Fitting a minibinder to a Clostridium HNH endonuclease

The surface that the binder covers on this Clostridium HNH endonuclease is largely helical, bordered by loops from both ends of the chain. It mixes nonpolar and aromatic side chains with positively charged lysines and arginines.

Target sequence: MEQCKVCGKNLDIKVHDIIKRNQCSVMSQAPINKVCLCSKHSRYALDVRSKLYLQKKLFKLFSKKYYHKDEIEQLLRIDREDVDNLVRNLNWKKEGYENMEIIKTCMGGILYAK

Starting binder, 69 residues: SLKELLEILKKNPTKETLKQVLREQNYIVENGSEEEQDEAMEAFEEVVKAGGINFGVFNEMDDDEFFKF

This is the structural model for those sequences.
């Protein structure tokens, strides 16, 4: 049963995207970008704390320096088309794509913690 | 007050100050007018974006501490 991230109650729960489609469309498909909130606390999805929360989870997820597309696909649980879109403007190295560039792109182009 | 805590956070970000900011923000979201809530959220976001939360304080927070108090 889904519970509000703030209060733990299980009534009137909706799933919210932390990073909105206009900030990074790929994140609409990523489970890590979802937070469950009741109607009373729905505005917490808009608060910058939600972005700090997401960025912290992404730092834990992408703890290695470099990742190949297959690894990004598995970690974010998005399909290959979404991975291609996510990384299309990132510099490629033979080791893969740099973790901080992946995280920054997922966050819509800025980092909330440095 | 939230305004005072945000100034402290901006000058010397610590885990405890961040938690105090979040607690005051929660109070305003639950008890304040929509205008008061918008102002609090905007003020917090501006402080975070302007100086950011430093990496050390960030790493000391558990995931749940951003939402539960």
């Amino acid at each position: 049963m889904e519970q509000c991230k703030v209060c733990g109650k299980n009534l009137d729960i909706k799933v919210h995207d932390i990073i909105k489609r206009n900030q990074c469309s790929v994140m609409s498909q990523a489970p890590i970008n979802k937070v469950c909130l009741c109607s009373k606390h729905s505005r917490y999805a808009l608060d910058v704390r939600s972005k700090l929360y997401l960025q912290k989870k992404l730092f834990k997820l992408f703890s290695k320096k470099y990742y190949h597309k297959d690894e990004i696909e598995q970690l974010l649980r998005i399909d290959r088309e979404d991975v291609d879109n996510l990384v299309r403007n990132l510099n490629w190295k033979k080791e893969g794509y740099e973790n901080m560039e992946i995280i920054k792109t997922c966050m819509g182009g800025i980092l909330y913690a440095k | 007050s939230l305004k005072e805590l945000l100034e402290i956070l901006k000058k010397n970000p610590t885990k405890e100050t961040l938690k105090q900011v979040l607690r005051e923000q929660n109070y305003i979201v639950e008890n304040g007018s929509e205008e008061e809530q918008d102002e609090a959220m905007e003020a917090f976001e501006e402080v975070v974006k302007a100086g950011g939360i430093n990496f050390g304080v960030f790493n000391e927070m558990d995931d749940d501490e951003f939402f539960k108090f």

All structures and binding effects here come from computed models of the complex, not from measurements. Each round mutates the reference, the best binder so far, and is compared with it.

What happens when Val29 to Leu is combined with Phe67 to Val? Val29, in binder helix 2, touches target Tyr44. Phe67, in helix 5, lies against target Lys5, Val6, Tyr44, Arg49, Ser50 and Tyr53.

Result: Predicted affinity is about the same, and the starting design remains the reference. Leu29 adds contact with target Asp47, but Val67 reaches only target Lys5 and Tyr53, so a gain and a loss may cancel.

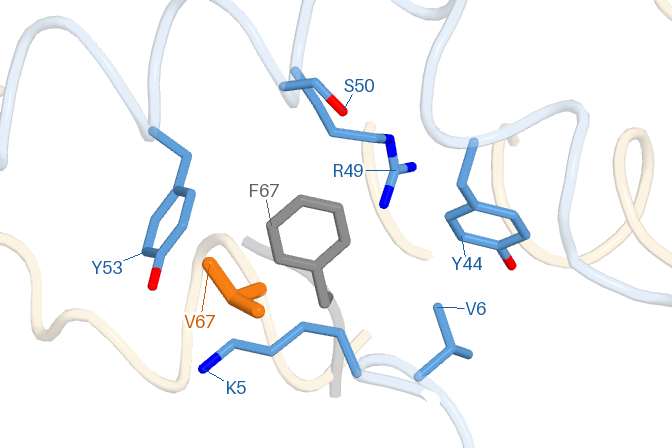
Phe67 to Val, with the old side chain gray, the new one orange, and target residues including Lys5, Tyr44 and Tyr53 blue. The close-ups each come from a single predicted structure, whose polar contacts are dashed; only those that persist from model to model count as bonds in the text.

What does Val29 to Leu do alone, where valine touches target Tyr44?

Result: The modelled interface improves, and this becomes the reference. Leu29 touches both Tyr44 and Asp47 of the target, and binder Glu30 gains a hydrogen bond to that tyrosine. Leucine's longer reach probably helps, and the comparison suggests that Val67 had masked the benefit.

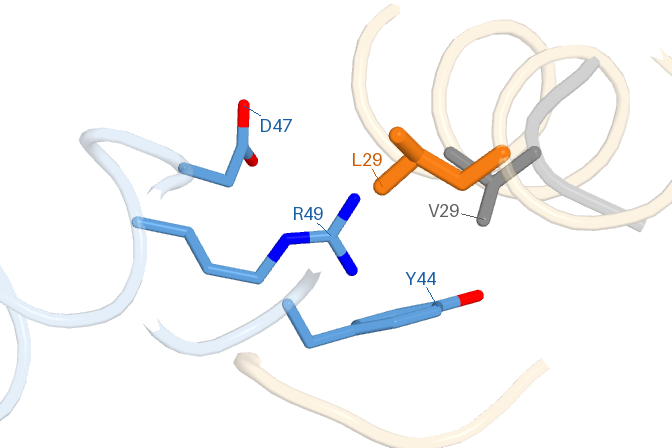
Val29 to Leu beside target Tyr44, Asp47 and Arg49.

How do Gly51 to Ala and Phe69 to Asn fare together? Gly51, in helix 3, has no consistent target contact, while the terminal Phe69 touches target Val6.

Result: The calculation favors the pair, and both are carried forward. Neither new residue keeps in touch with the target, so direct contacts do not explain the gain. Alanine may steady the helix, but its contribution is not isolated.

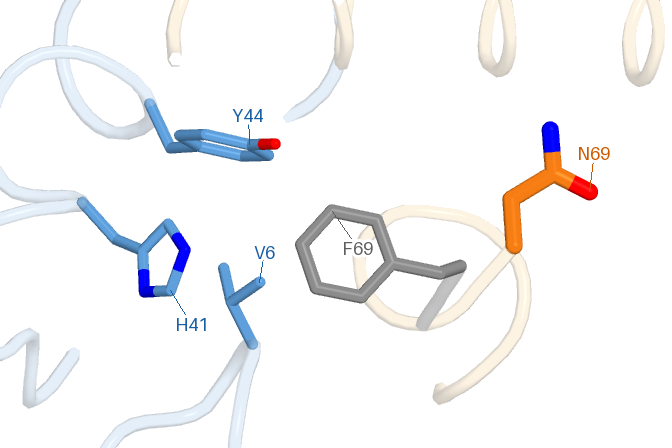
Phe69 to Asn, shown with target Val6, His41 and Tyr44.

What follows from Phe44 to Ser in helix 3, where the ring rests on target Asp47 and Val48?

Result: Predicted affinity decreases, so Phe44 stays. Serine only grazes target Val48. New salt bridges elsewhere apparently cannot make up for the lost nonpolar packing.

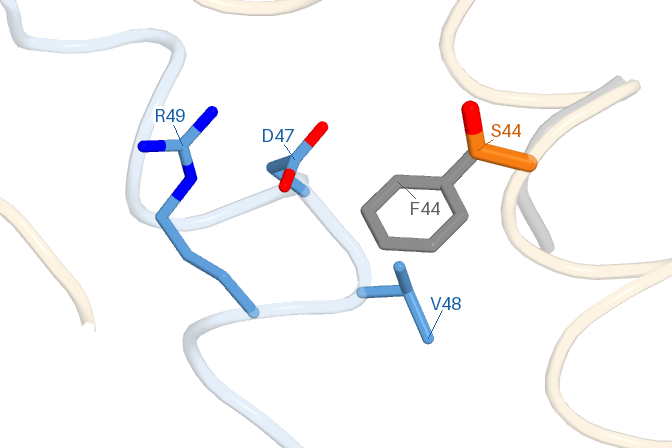
Phe44 to Ser near target Asp47, Val48 and Arg49.

What about Glu45 to Gly with Phe58 to Tyr? Glu45, in helix 3, touches target Val48. Phe58, in helix 4, meets target Leu52, Gln55, Lys56 and Ala113.

Result: The pair is strongly disfavored by the calculation and is dropped. The model cannot place the binder reliably. Glycine may weaken the helix, or the added hydroxyl may fit poorly, but these possibilities cannot be separated.

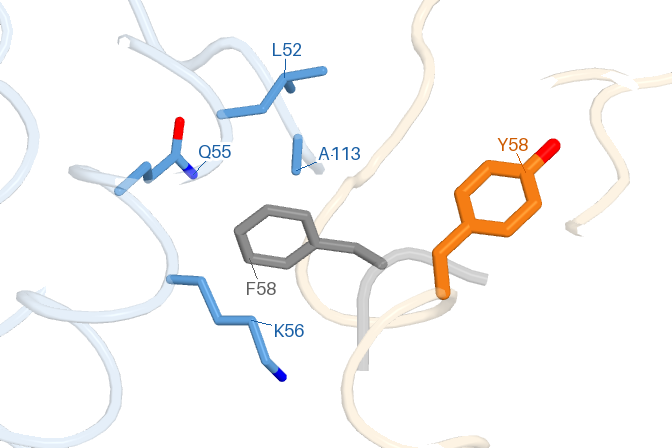
Phe58 to Tyr, laid onto the reference pose, with target Leu52, Gln55, Lys56 and Ala113.

How does Phe67 to Trp suit the patch that phenylalanine covers, formed by target Lys5, Val6, Tyr44, Arg49, Ser50 and Tyr53?

Result: Predicted binding is essentially unchanged, and the reference stands. Tryptophan keeps those contacts and adds target Val35. The patch seems to accept a larger ring without rewarding it.

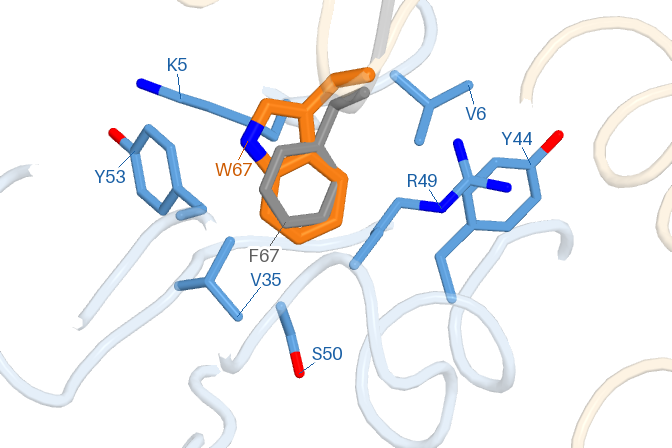
Phe67 to Trp among target residues including Val35, Tyr44 and Tyr53.

What do Phe55 to Lys and Asn59 to Leu do in helix 4? Phe55 lies against target Phe59, and Asn59 just brushes target Lys56.

Result: The calculation shows no clear preference, so neither is kept. Lys55 touches target Phe59 and Lys114, forming a backbone hydrogen bond with the latter, while Leu59 meets target Lys56 and Phe59. Lysine's hydrocarbon stem may stand in for the ring.

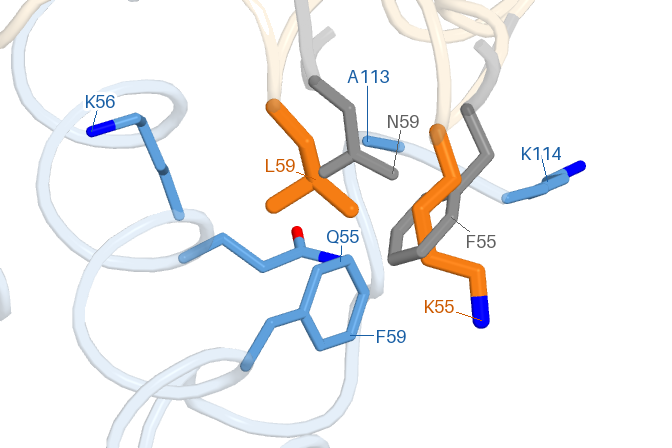
Phe55 to Lys and Asn59 to Leu near target Lys56, Phe59 and Lys114.

What is the effect of Glu34 to Trp, at a helix 3 position that only skims target Arg43?

Result: The modelled interface deteriorates sharply, and Glu34 stays. Tryptophan lies against target Arg43, but the binder shifts. Its Gln25 loses contact with target Asp47, and its Asn26 stops packing against target Tyr44. The bulky ring probably levers helix 2 out of place.

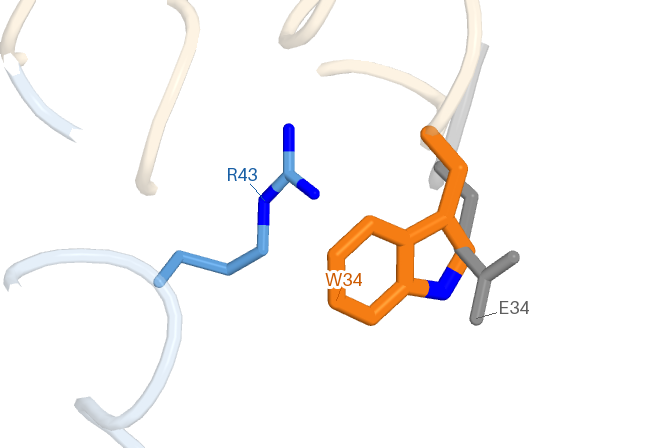
Glu34 to Trp beside target Arg43.

How does Phe67 to Met fare, putting a flexible chain where the ring spans target Lys5, Val6, Tyr44, Arg49, Ser50 and Tyr53?

Result: It is predicted to impair binding and is set aside. Methionine misses target Val6 and Tyr44, and binder Phe66 loses its backbone hydrogen bond to target Arg49. A broad ring seems to fill this patch better than a slender chain.

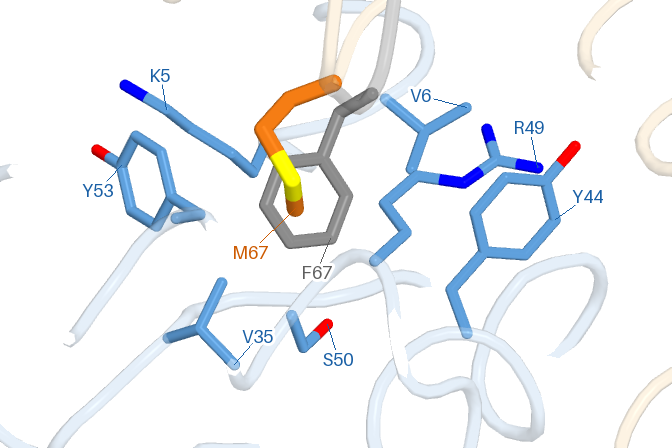
Phe67 to Met, with target residues including Val6, Tyr44 and Arg49.

What comes of Leu29 to Arg together with Phe67 to Leu? Leu29 touches target Tyr44 and Asp47, while Phe67 covers the patch around target Tyr53.

Result: Predicted affinity decreases greatly, and the reference is retained. Arg29 touches target His41 and brings its positive charge close to target Arg49. Leu67 keeps only target Lys5 and Tyr44, and helix 2 loses hydrogen bonds. Repulsion and reduced packing may both contribute.

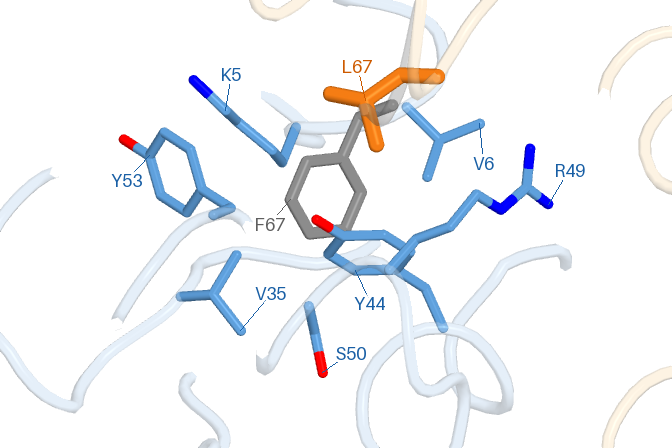
Phe67 to Leu, with target residues including Lys5, Tyr44 and Tyr53.

What if Ile53 to Leu accompanies Phe55 to Lys? Ile53, in a loop, touches target Leu52 and forms a backbone hydrogen bond with target Lys114. Phe55 rests on target Phe59.

Result: The modelled interface holds roughly level, and neither is adopted. Those contacts persist, and Lys55 adds a backbone hydrogen bond to target Lys114. Reliance on backbone bonding may explain this stretch's tolerance.

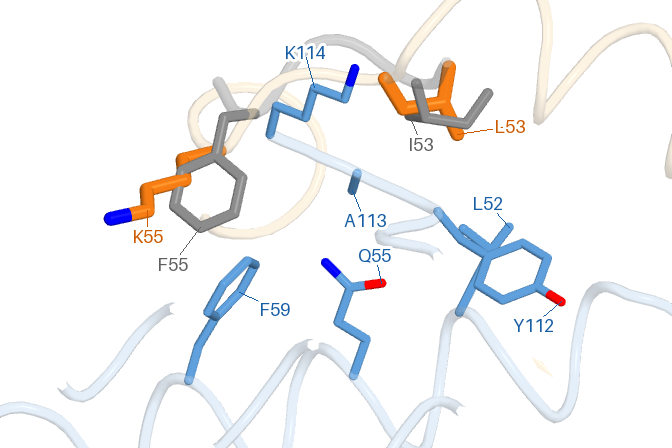
Ile53 to Leu and Phe55 to Lys near target Leu52, Phe59 and Lys114.

How does the design respond to Asn26 to Ser plus Phe58 to Leu? Asn26, in helix 2, hydrogen bonds to target Tyr44 and Arg49. Phe58 touches target Leu52, Gln55, Lys56 and Ala113.

Result: Predicted affinity increases, and both enter the reference. Ser26 preserves the hydrogen bonds, and Leu58 gives up only target Gln55. Target Arg49 gains hydrogen bonds with binder Asn69 and the backbone of binder Leu22. Smaller side chains may let the binder settle closer, though neither mutation can be credited alone.

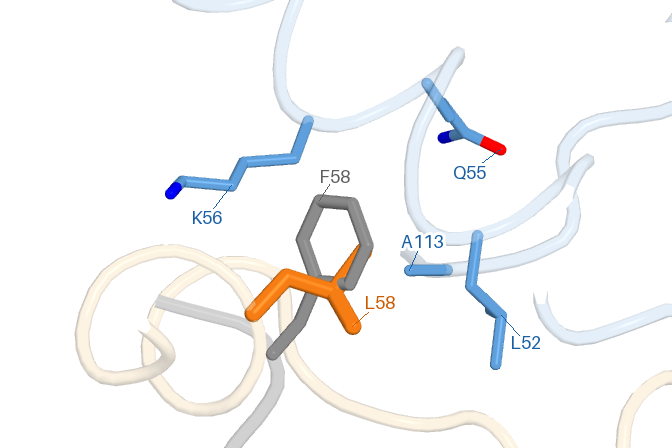
Phe58 to Leu beside target Leu52, Gln55, Lys56 and Ala113.

What does Phe67 to Trp do in this new reference, where phenylalanine touches target Lys5, Val6, Arg49, Ser50 and Tyr53?

Result: Predicted affinity hardly moves, so Phe67 remains. Tryptophan picks up target Val35 and Tyr44 but releases Val6, apparently an even trade.

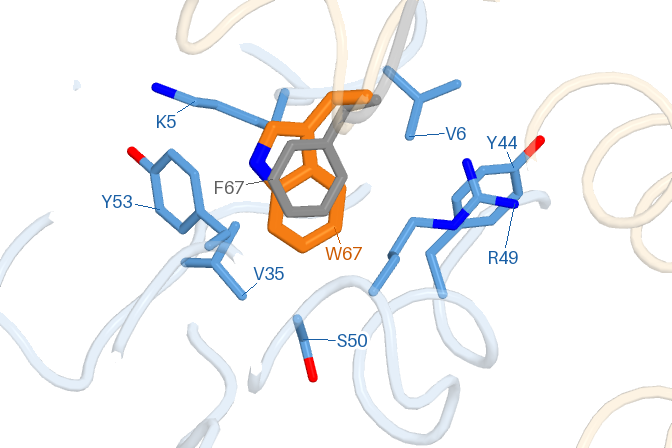
Phe67 to Trp, with target residues including Val6, Val35 and Tyr44.

And how do Ile53 to Leu and Phe55 to Lys fare here? Ile53 still meets target Leu52 and Lys114, while Phe55 now touches target Phe59, Met100, Ala113 and Lys114.

Result: The calculation finds little difference, and the reference stands. Leu53 adds target Ala113. Lys55 loses target Met100 and Ala113 but gains a backbone hydrogen bond to target Lys114, so the changes may balance.

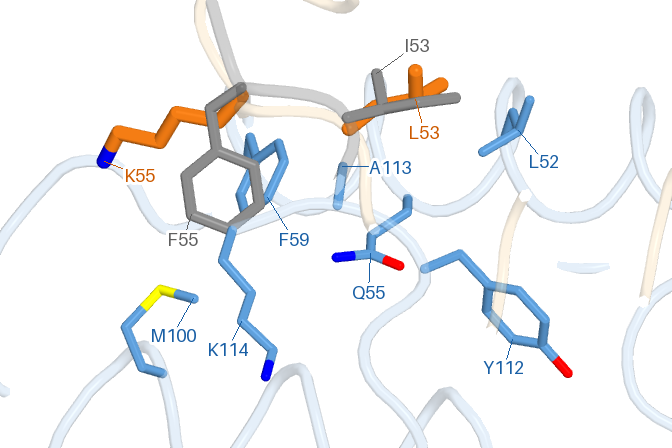
Phe55 to Lys and Ile53 to Leu near target Phe59, Met100, Ala113 and Lys114.

What happens when Arg23 to Lys joins Phe67 to Trp? Arg23, in helix 2, makes no lasting target contact, and Phe67 occupies its patch beside target Arg49 and Tyr53.

Result: Modelled binding is much the same, and neither is retained. Lys23 also lacks a regular partner, while Trp67 again trades target Val6 for Val35 and Tyr44. Both mutations preserve side-chain character, which probably explains the tie.

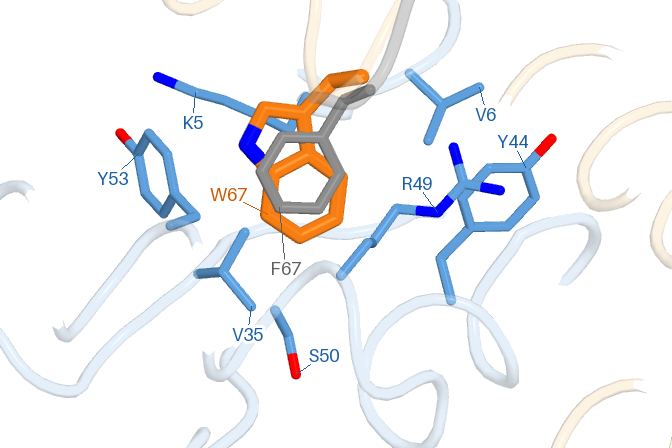
Phe67 to Trp, with target residues including Lys5, Val35 and Tyr53.

What of Phe44 to Ser combined with Phe67 to His? Phe44 covers target Asp47 and Val48, and Phe67 covers target Lys5, Val6, Arg49, Ser50 and Tyr53.

Result: The pair is predicted to impair binding severely and is discarded. No dependable binding arrangement emerges. Ser44 was already disfavored alone, and the smaller, more polar histidine ring may compound the loss.

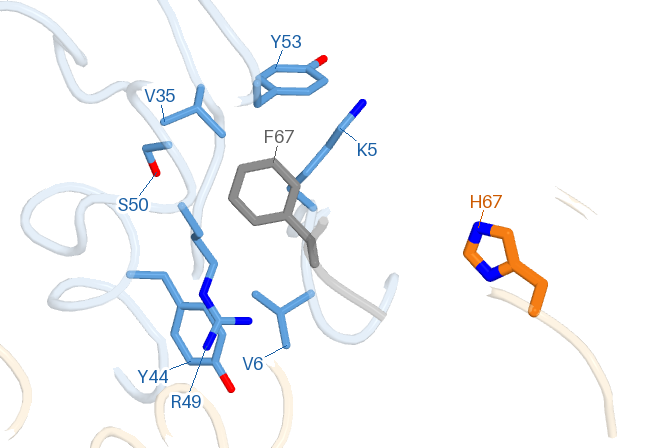
Phe67 to His, laid onto the reference pose, with target residues including Lys5, Arg49 and Tyr53.

The best design carries Asn26 to Ser, Val29 to Leu, Gly51 to Ala, Phe58 to Leu and Phe69 to Asn. The calculation strongly favors it over the start and models its interface confidently.

Final sequence: SLKELLEILKKNPTKETLKQVLREQSYILENGSEEEQDEAMEAFEEVVKAAGINFGVLNEMDDDEFFKN

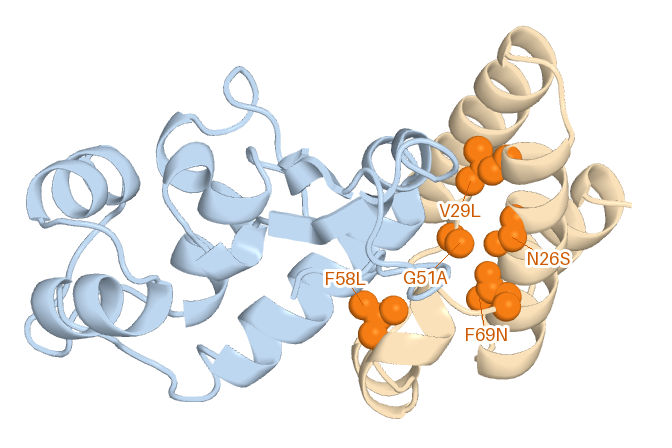
The final complex, with the target pale blue, the binder pale orange, and side chains that differ from the start as orange spheres.

Against this target, the predictions favor large nonpolar rings at two binder positions: phenylalanine at 44 over target Asp47 and Val48, and phenylalanine or tryptophan at 67 beside target Arg49 and Tyr53. They favor leucine at 29 against target Tyr44 and, as a pair, a hydrogen-bonding serine at 26 with leucine at 58 against target Leu52. Ala51 and Asn69 are likewise favored together. Positions 53 and 55 tolerate leucine and lysine respectively, with backbone bonding to target Lys114 intact.

The modelled interface also includes residues that were never varied. Binder Gln25 hydrogen bonds to target Asp47, binder Asp38 and Asp63 form salt bridges with target Arg43 and Lys56, and binder Met41, Val48 and Phe66 supply nonpolar packing.

The predictions argue against serine at binder position 44, nonaromatic replacements at 67 and a bulky tryptophan at 34. Arginine at 29, glycine at 45, tyrosine at 58 and histidine at 67 also call for caution, although each was disfavored only alongside another mutation.